Target, nuclear receptor 2C2-associated protein from Neoptera (possibly a single domain of it): MNILTKVKYSCRVSSVLNKDVKQHGKQFMFDTREETSWNSDEGTPQFITLSLEEPQKVSGFSFQFQGGFSGQKSELIMYSADGAQIHQEPFYPEDINSPQVFPIAESVREKACSKLKFVFESSTDLFGRIIVYDLQLLG

Starting binder, a 67-residue minibinder: MSRIERYKKVLDFLEKIAEAQGNEEALEVIKEIREIVSEDPARAYRMMQEFLSKNPEMKEELREGFQ

Modelled complex:
Amino acid sequence: MNILTKVKYSCRVSSVLNKDVKQHGKQFMFDTREETSWNSDEGTPQFITLSLEEPQKVSGFSFQFQGGFSGQKSELIMYSADGAQIHQEPFYPEDINSPQVFPIAESVREKACSKLKFVFESSTDLFGRIIVYDLQLLG
Amino acid sequence: MSRIERYKKVLDFLEKIAEAQGNEEALEVIKEIREIVSEDPARAYRMMQEFLSKNPEMKEELREGFQ
């Protein structure tokens, strides 16, 4: 079940291609349209930060990338309501166009999380760009 | 488009630049990368990064022309 359909949240991204938020902005990761995406600008690292209005227990997340613009060496960082980091773990997407589910370490699934940061230290794109069609939090 | 398909298109673009320049050394490196891109795309990626770091003008042309 996608937590983001049940809780109010805000999102920040590291960059947007050519600063063109109308065509490539963060909103396109959450609009349920298959043809729209967030496109980062070039450079590494790139990141996505989700801030949840109410703390949530998160069991996993799902990304749909554009092949050729997928994260490689990637990290999830989770924070509690008071801003303390409660977890950090690596993840390594496959460079495919289909949605991919990433389970979170079982030891932290019972901890309430108020902010998640997804850091892409590298990309399969030679210029470090990331393209995401869809991002879900699973709980 | 897959990672391999995208890398092949990048190699095609670089090959055209190298051919126009008469740059035989670059063409040999591109050929080496193309031979492995389907079997070992991670290694092809590293070789392409090293190639582009040594060829900054080609890197800039790729950035501008291949978006």

The site is built from target loops and comprises E42, Q66, G67, G68, F69, Q72, D95, S123, T124, D125, L126, F127 and R129, a mixture of charged, polar and hydrophobic residues. The starting binder cannot be placed on the target with confidence. All structures and binding outcomes here come from computation, not measurement. Each round applies a set of replacements to the best design so far and compares the result with that design.

## Round 1

The Q49→N/R63→K/Q67→H variant is assessed, and the predicted verdict is detrimental. Binder position 49, in helix 3, gets a shorter amide, position 63, in helix 4, keeps its positive charge, and the terminal residue gains an imidazole ring. Neither version has a reliable pose, so there are no contacts to explain the drop. The starting design stays.

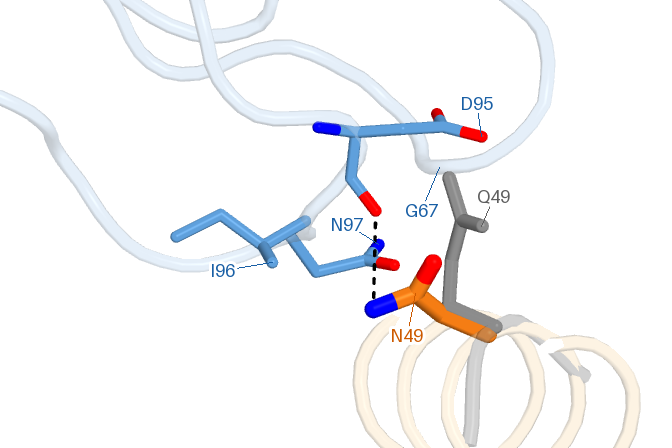
Q49→N near target G67, D95, I96 and N97, with the old binder laid onto the new pose and the old side chain in gray, the new one in orange and target residues in blue. Dashes in these pictures mark polar contacts in a single prediction; the description keeps to bonds found in a majority of the models.

## Round 2

Introduced into this binder, R3→K/L62→A is a predicted setback for binding. Lysine preserves the charge at position 3 in helix 1 but offers fewer hydrogen-bond donors, while alanine removes most of a hydrophobic side chain from helix 4. With the placement still uncertain, neither change can be tied to a target residue, and both are dropped.

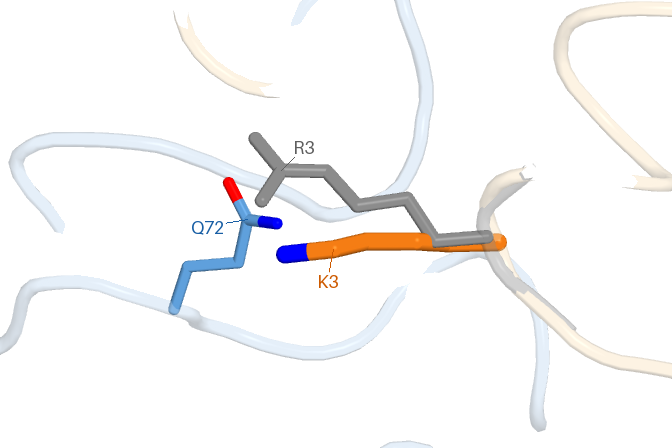
R3→K near target Q72, with the old binder laid onto the new pose.

## Round 3

Set against the best design so far, R3→K/Q49→H is predicted to underperform it. Lysine at binder position 3 is now paired with a polar ring in helix 3, and again no dependable pose emerges. R3→K is common to this round and the previous one, but it is never tested alone, so its share of the loss is unknown.

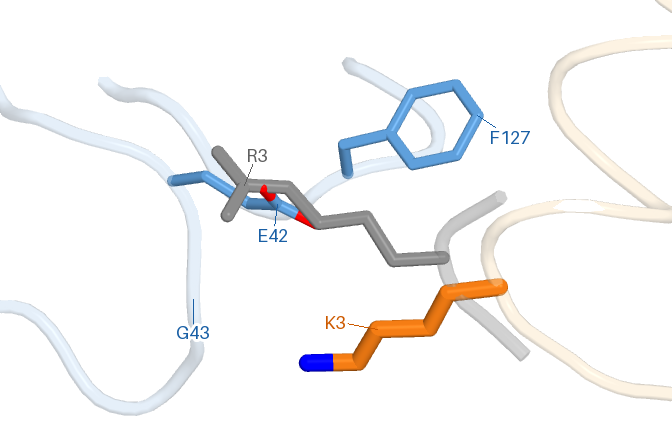
R3→K near target E42, G43 and F127, with the old binder laid onto the new pose.

## Round 4

In the R6→Q/R63→I variant, the predicted interaction with the target is weakened. The binder loses a positive charge from helix 1 and another from helix 4, gaining a neutral amide and a branched hydrocarbon. Neither can form a salt bridge, but without a trustworthy pose we cannot say whether that matters here. Both arginines stay.

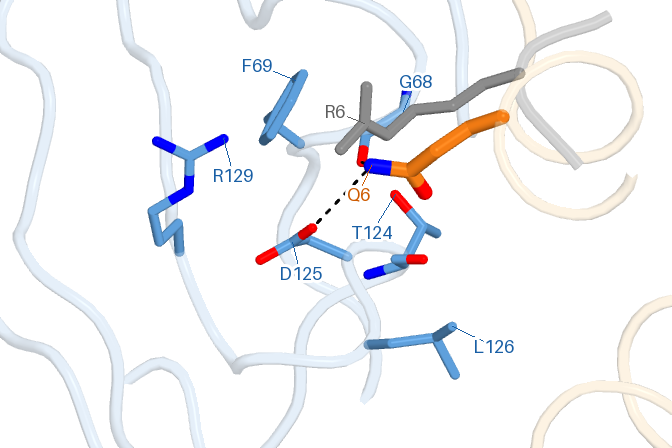
R6→Q with target G68, F69, T124, D125, L126 and R129.

## Round 5

For R6→Y/Q49→N/R63→V, the computed verdict is unfavorable. The same binder arginines give way to an aromatic ring and a small branched side chain, and the amide at position 49 is shortened. The binder still finds no definite position on the target, which leaves the result unexplained. None of these replacements is kept.

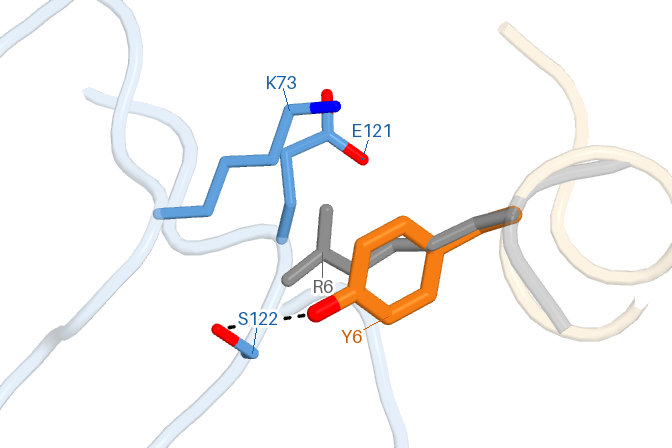
R6→Y near target K73, E121 and S122, with the old binder laid onto the new pose.

## Round 6

Bringing in R6→A/Q49→T/Q67→D is expected to set binding back. Helix 1 loses a long cationic side chain, helix 3 gains threonine, which tends to suit helices less well than glutamine, and the binder's tail becomes more acidic. The docking remains too uncertain to show which change counts, and the starting design holds.

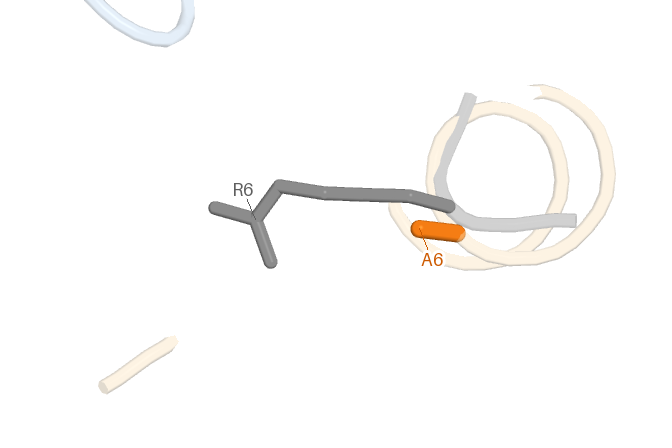
R6→A, with the old binder laid onto the new pose and no target residue close enough to draw.

## Round 7

The set P41→D/L52→F/L62→I is predicted to fall short of the best design so far. In binder helix 3, a rigid proline becomes an acid and a leucine becomes a larger aromatic, while in helix 4 the branch point of residue 62 moves closer to the backbone. Such changes could alter how the helices fit together, but no reliable interface is available to judge from. The set is discarded.

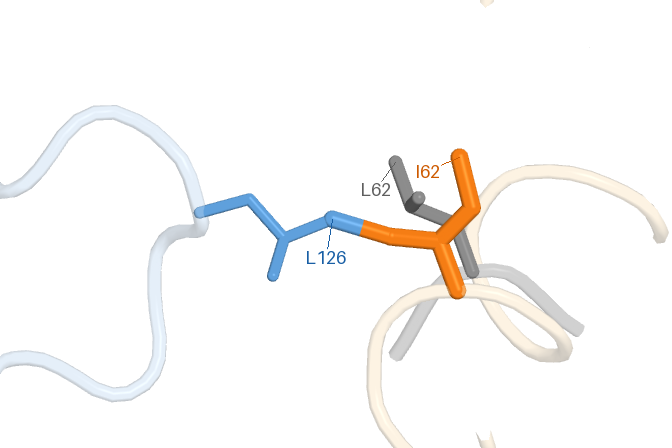
L62→I near target L126, with the old binder laid onto the new pose.

## Round 8

With E25→K/P41→D/Y45→F, the modelled interaction is weakened. A charge is reversed in binder helix 2, and helix 3 loses both its proline and the hydroxyl of Y45. The pose is unsettled before and after, so contacts offer no explanation, and the starting design remains the best so far.

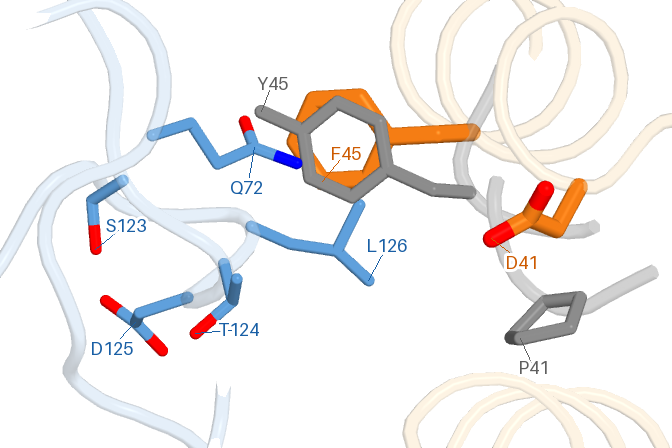
Y45→F/P41→D with target Q72, S123, T124, D125 and L126.

## Round 9

The S2→N/I36→V/Y45→F variant receives a predicted verdict of beneficial, and all three replacements are carried forward. For the first time, the binder takes up a confident pose. Its F45, in helix 3, rests against target T124, D125 and L126. N2, in the opening loop, only grazes target G67, G68 and N97, and V36, in helix 2, makes no lasting contact.

A ring without a hydroxyl is easier to bury beside a leucine, so F45 is a plausible contributor. However, Y45→F also belongs to the losing set in round 8. Any benefit evidently depends on the accompanying replacements, and it cannot be given the credit alone.

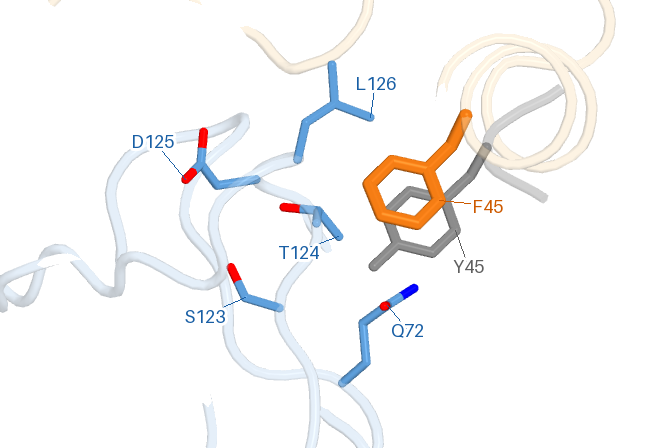
Y45→F with target Q72, S123, T124, D125 and L126.

## Round 10

Introduced together, S38→D/Q49→M are a setback for predicted binding. Binder Q49 only brushes target L126, whereas M49 packs against it, as a flexible nonpolar side chain readily can. Binder V10 also comes to rest on L126, while F45 loses its contact with target D125. Position 38, in helix 2, stays clear of the target as either serine or aspartate. The added packing looks favorable, so the contacts do not readily explain the loss. The round 9 design stays.

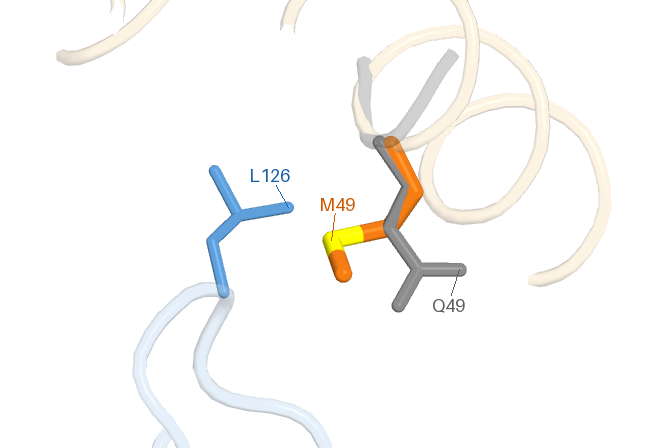
Q49→M with target L126.

## Round 11

Compared with the best design so far, R46→D/Q49→M is predicted to outperform it, and both replacements are kept. As in round 10, binder M49 turns a glancing contact with target L126 into real packing, V10 joins it there, and F45 leaves target D125. In addition, binder R3 exchanges its salt bridge with target D95 for a backbone hydrogen bond to that residue.

Position 46, in helix 3, has no steady contact as either arginine or aspartate. Since Q49→M loses with one partner and wins with another, the extra packing cannot be the whole story. Reversing the charge at 46 may act indirectly, through the binder's electrostatics or the way it sits.

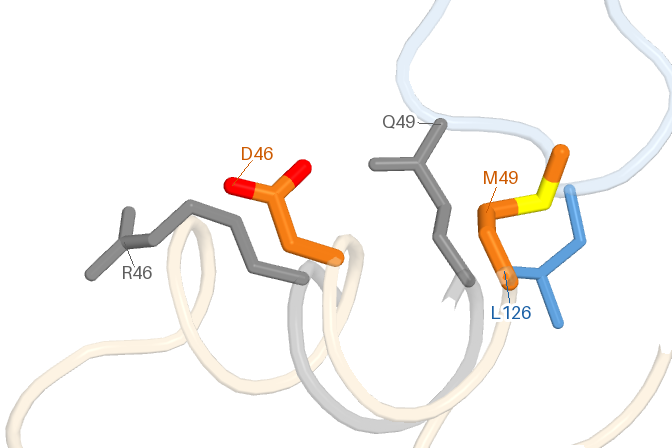
Q49→M/R46→D with target L126.

## Round 12

In the R3→H/F45→L/R63→M variant, the predicted interaction is greatly weakened, and the pose is no longer reliable. Beforehand, binder R3 lies against target D95 and T124, with its backbone hydrogen bond to D95. F45 covers target T124 and L126, and R63 packs against target E42 and F127 while forming a salt bridge with E42.

Histidine is shorter than arginine and mostly neutral, leucine lacks the broad face of phenylalanine, and methionine cannot pair with an acid. Any of these differences could be responsible, and the set is rejected.

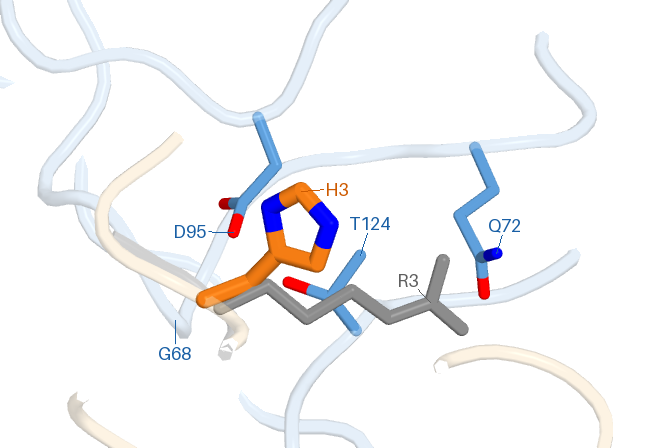
R3→H near target G68, Q72, D95 and T124, with the variant laid onto the earlier design's pose.

## Round 13

The computed verdict on Y7→F/L62→I/R63→K is strongly detrimental, and this variant also loses its defined pose. In the best design so far, binder Y7, in helix 1, hydrogen-bonds to the backbone of target T124, L62 sits against target F127, and R63 engages both E42 and F127.

The replacements look conservative, yet phenylalanine has no hydroxyl for that bond, isoleucine presents a different shape, and lysine lacks arginine's flat guanidinium group. The result suggests that exact geometry matters at one or more of these positions. The round 11 design stays.

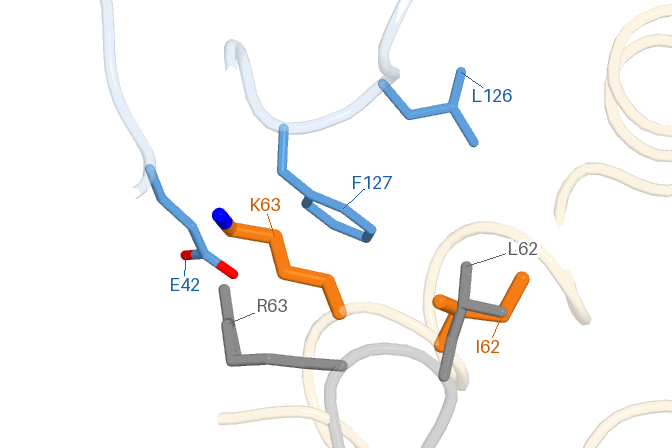
R63→K/L62→I with target E42, L126 and F127.

## Round 14

Introduced into this binder, V10→A/F13→I/S38→D is a large predicted improvement, and all three are carried forward. In helix 1, V10 packs against target L126, whereas A10 hardly reaches it. Positions 13 and 38 have no sustained target contact before or after.

The gains appear elsewhere in the binder: R3 hydrogen-bonds to target Q72, Y7 packs against L126, and F66, in the tail, settles on F127. One reading is that smaller side chains at 10 and 13 let the helices seat better, though no single replacement is isolated. S38→D also appears in the losing set of round 10, so its own effect is unclear.

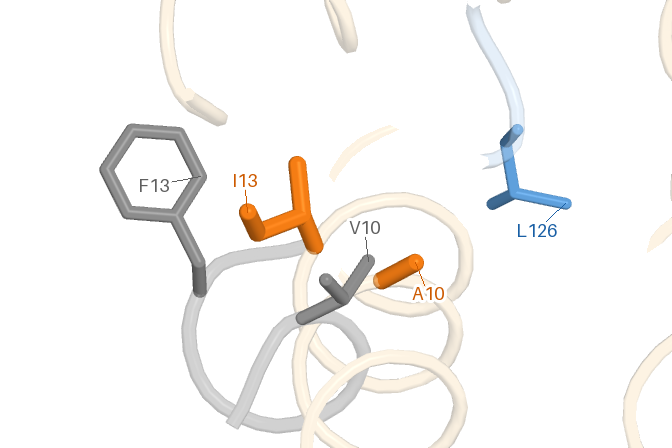
V10→A/F13→I with target L126.

## Round 15

Against the best design so far, A10→Y/F45→Q/M49→E is predicted to underperform by a wide margin. Binder Y10 packs on target L126 more fully than alanine does and hydrogen-bonds to D125 and R129. Q45 gives up the phenylalanine's packing on L126 and instead hydrogen-bonds to target Q72 and the backbone of S123. E49 only skims L126, where methionine packs against it. The binder also loses the bond from R3 to target Q72 and the contact of F66 with F127.

New hydrogen bonds do not guarantee a gain, because polar groups must shed water to form them. Here they probably fail to repay the lost hydrophobic cover, and the bulky Y10 may also shift the binder. The set is dropped.

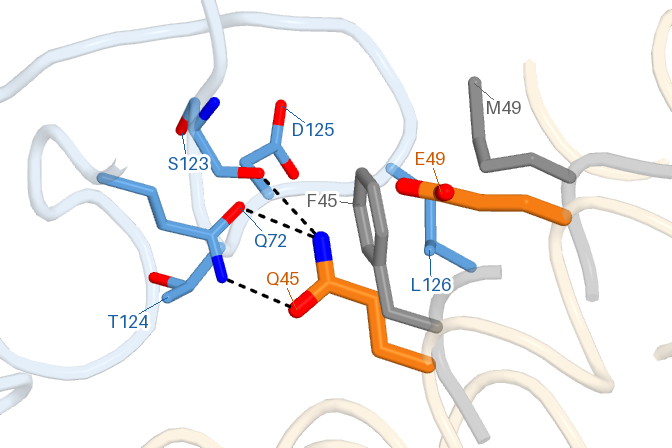
F45→Q/M49→E with target Q72, S123, T124, D125 and L126.

## Round 16

In the R6→V/R63→I variant, the modelled interaction is sharply weakened and the binder can no longer be placed reliably. Beforehand, binder R6 lies along target G68 and F69 and forms a salt bridge with D125, while R63 pairs with target E42 and packs against it and F127. Valine and isoleucine offer neither the reach nor the charge, which plausibly explains the loss, although the two effects cannot be separated. Both arginines are retained.

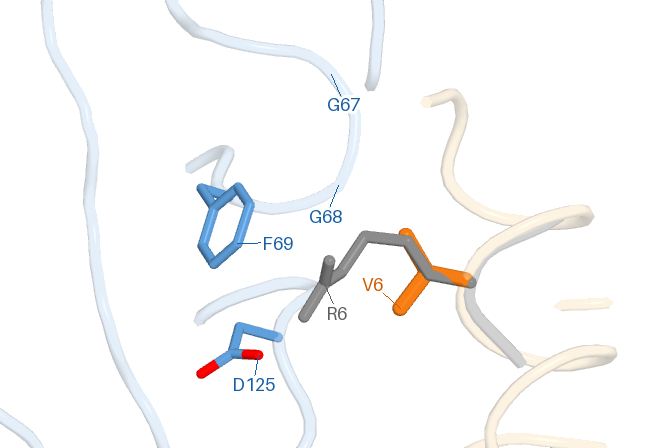
R6→V near target G67, G68, F69 and D125, with the variant laid onto the earlier design's pose.

## The resulting design

The overall best is the round 14 design, which carries S2→N/V10→A/F13→I/I36→V/S38→D/Y45→F/R46→D/Q49→M. It has a confident modelled interface and is predicted to bind far better than the start.

Its sequence is: MNRIERYKKALDILEKIAEAQGNEEALEVIKEIREVVDEDPARAFDMMMEFLSKNPEMKEELREGFQ

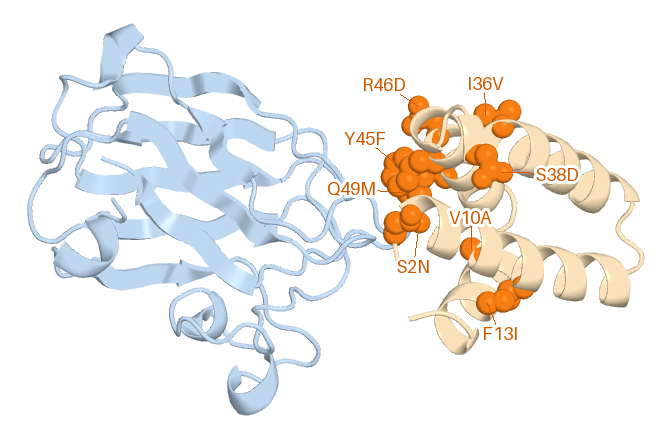
The whole final complex, with the target in pale blue, the binder in pale orange and the side chains that differ from the start as orange spheres.

## What this target wants

The predictions favor hydrophobic cover for target L126 and F127. Binder Y7, F45, M48 and M49 surround L126, which suggests aromatic rings at 7 and 45 and flexible nonpolar chains at 48 and 49. F127 is met by binder L62 and F66 and by the long side chains of K59 and R63.

Around this patch, the predictions favor specific polar partners: binder R6 for target D125, R63 for E42, R3 for Q72 and D95, and the Y7 hydroxyl for the T124 backbone. The best design also has a small residue at position 10, leaving Y7, F45, M48 and M49 to do most of the packing on L126.

The changes to avoid are polar replacements at 45 and 49 combined with bulk at 10, removal of the arginines at 3, 6 and 63, and casual swaps of look-alike residues at 7, 62 and 63. Every replacement is tested in combination, so these preferences are inferences from sets of changes rather than established effects of single residues.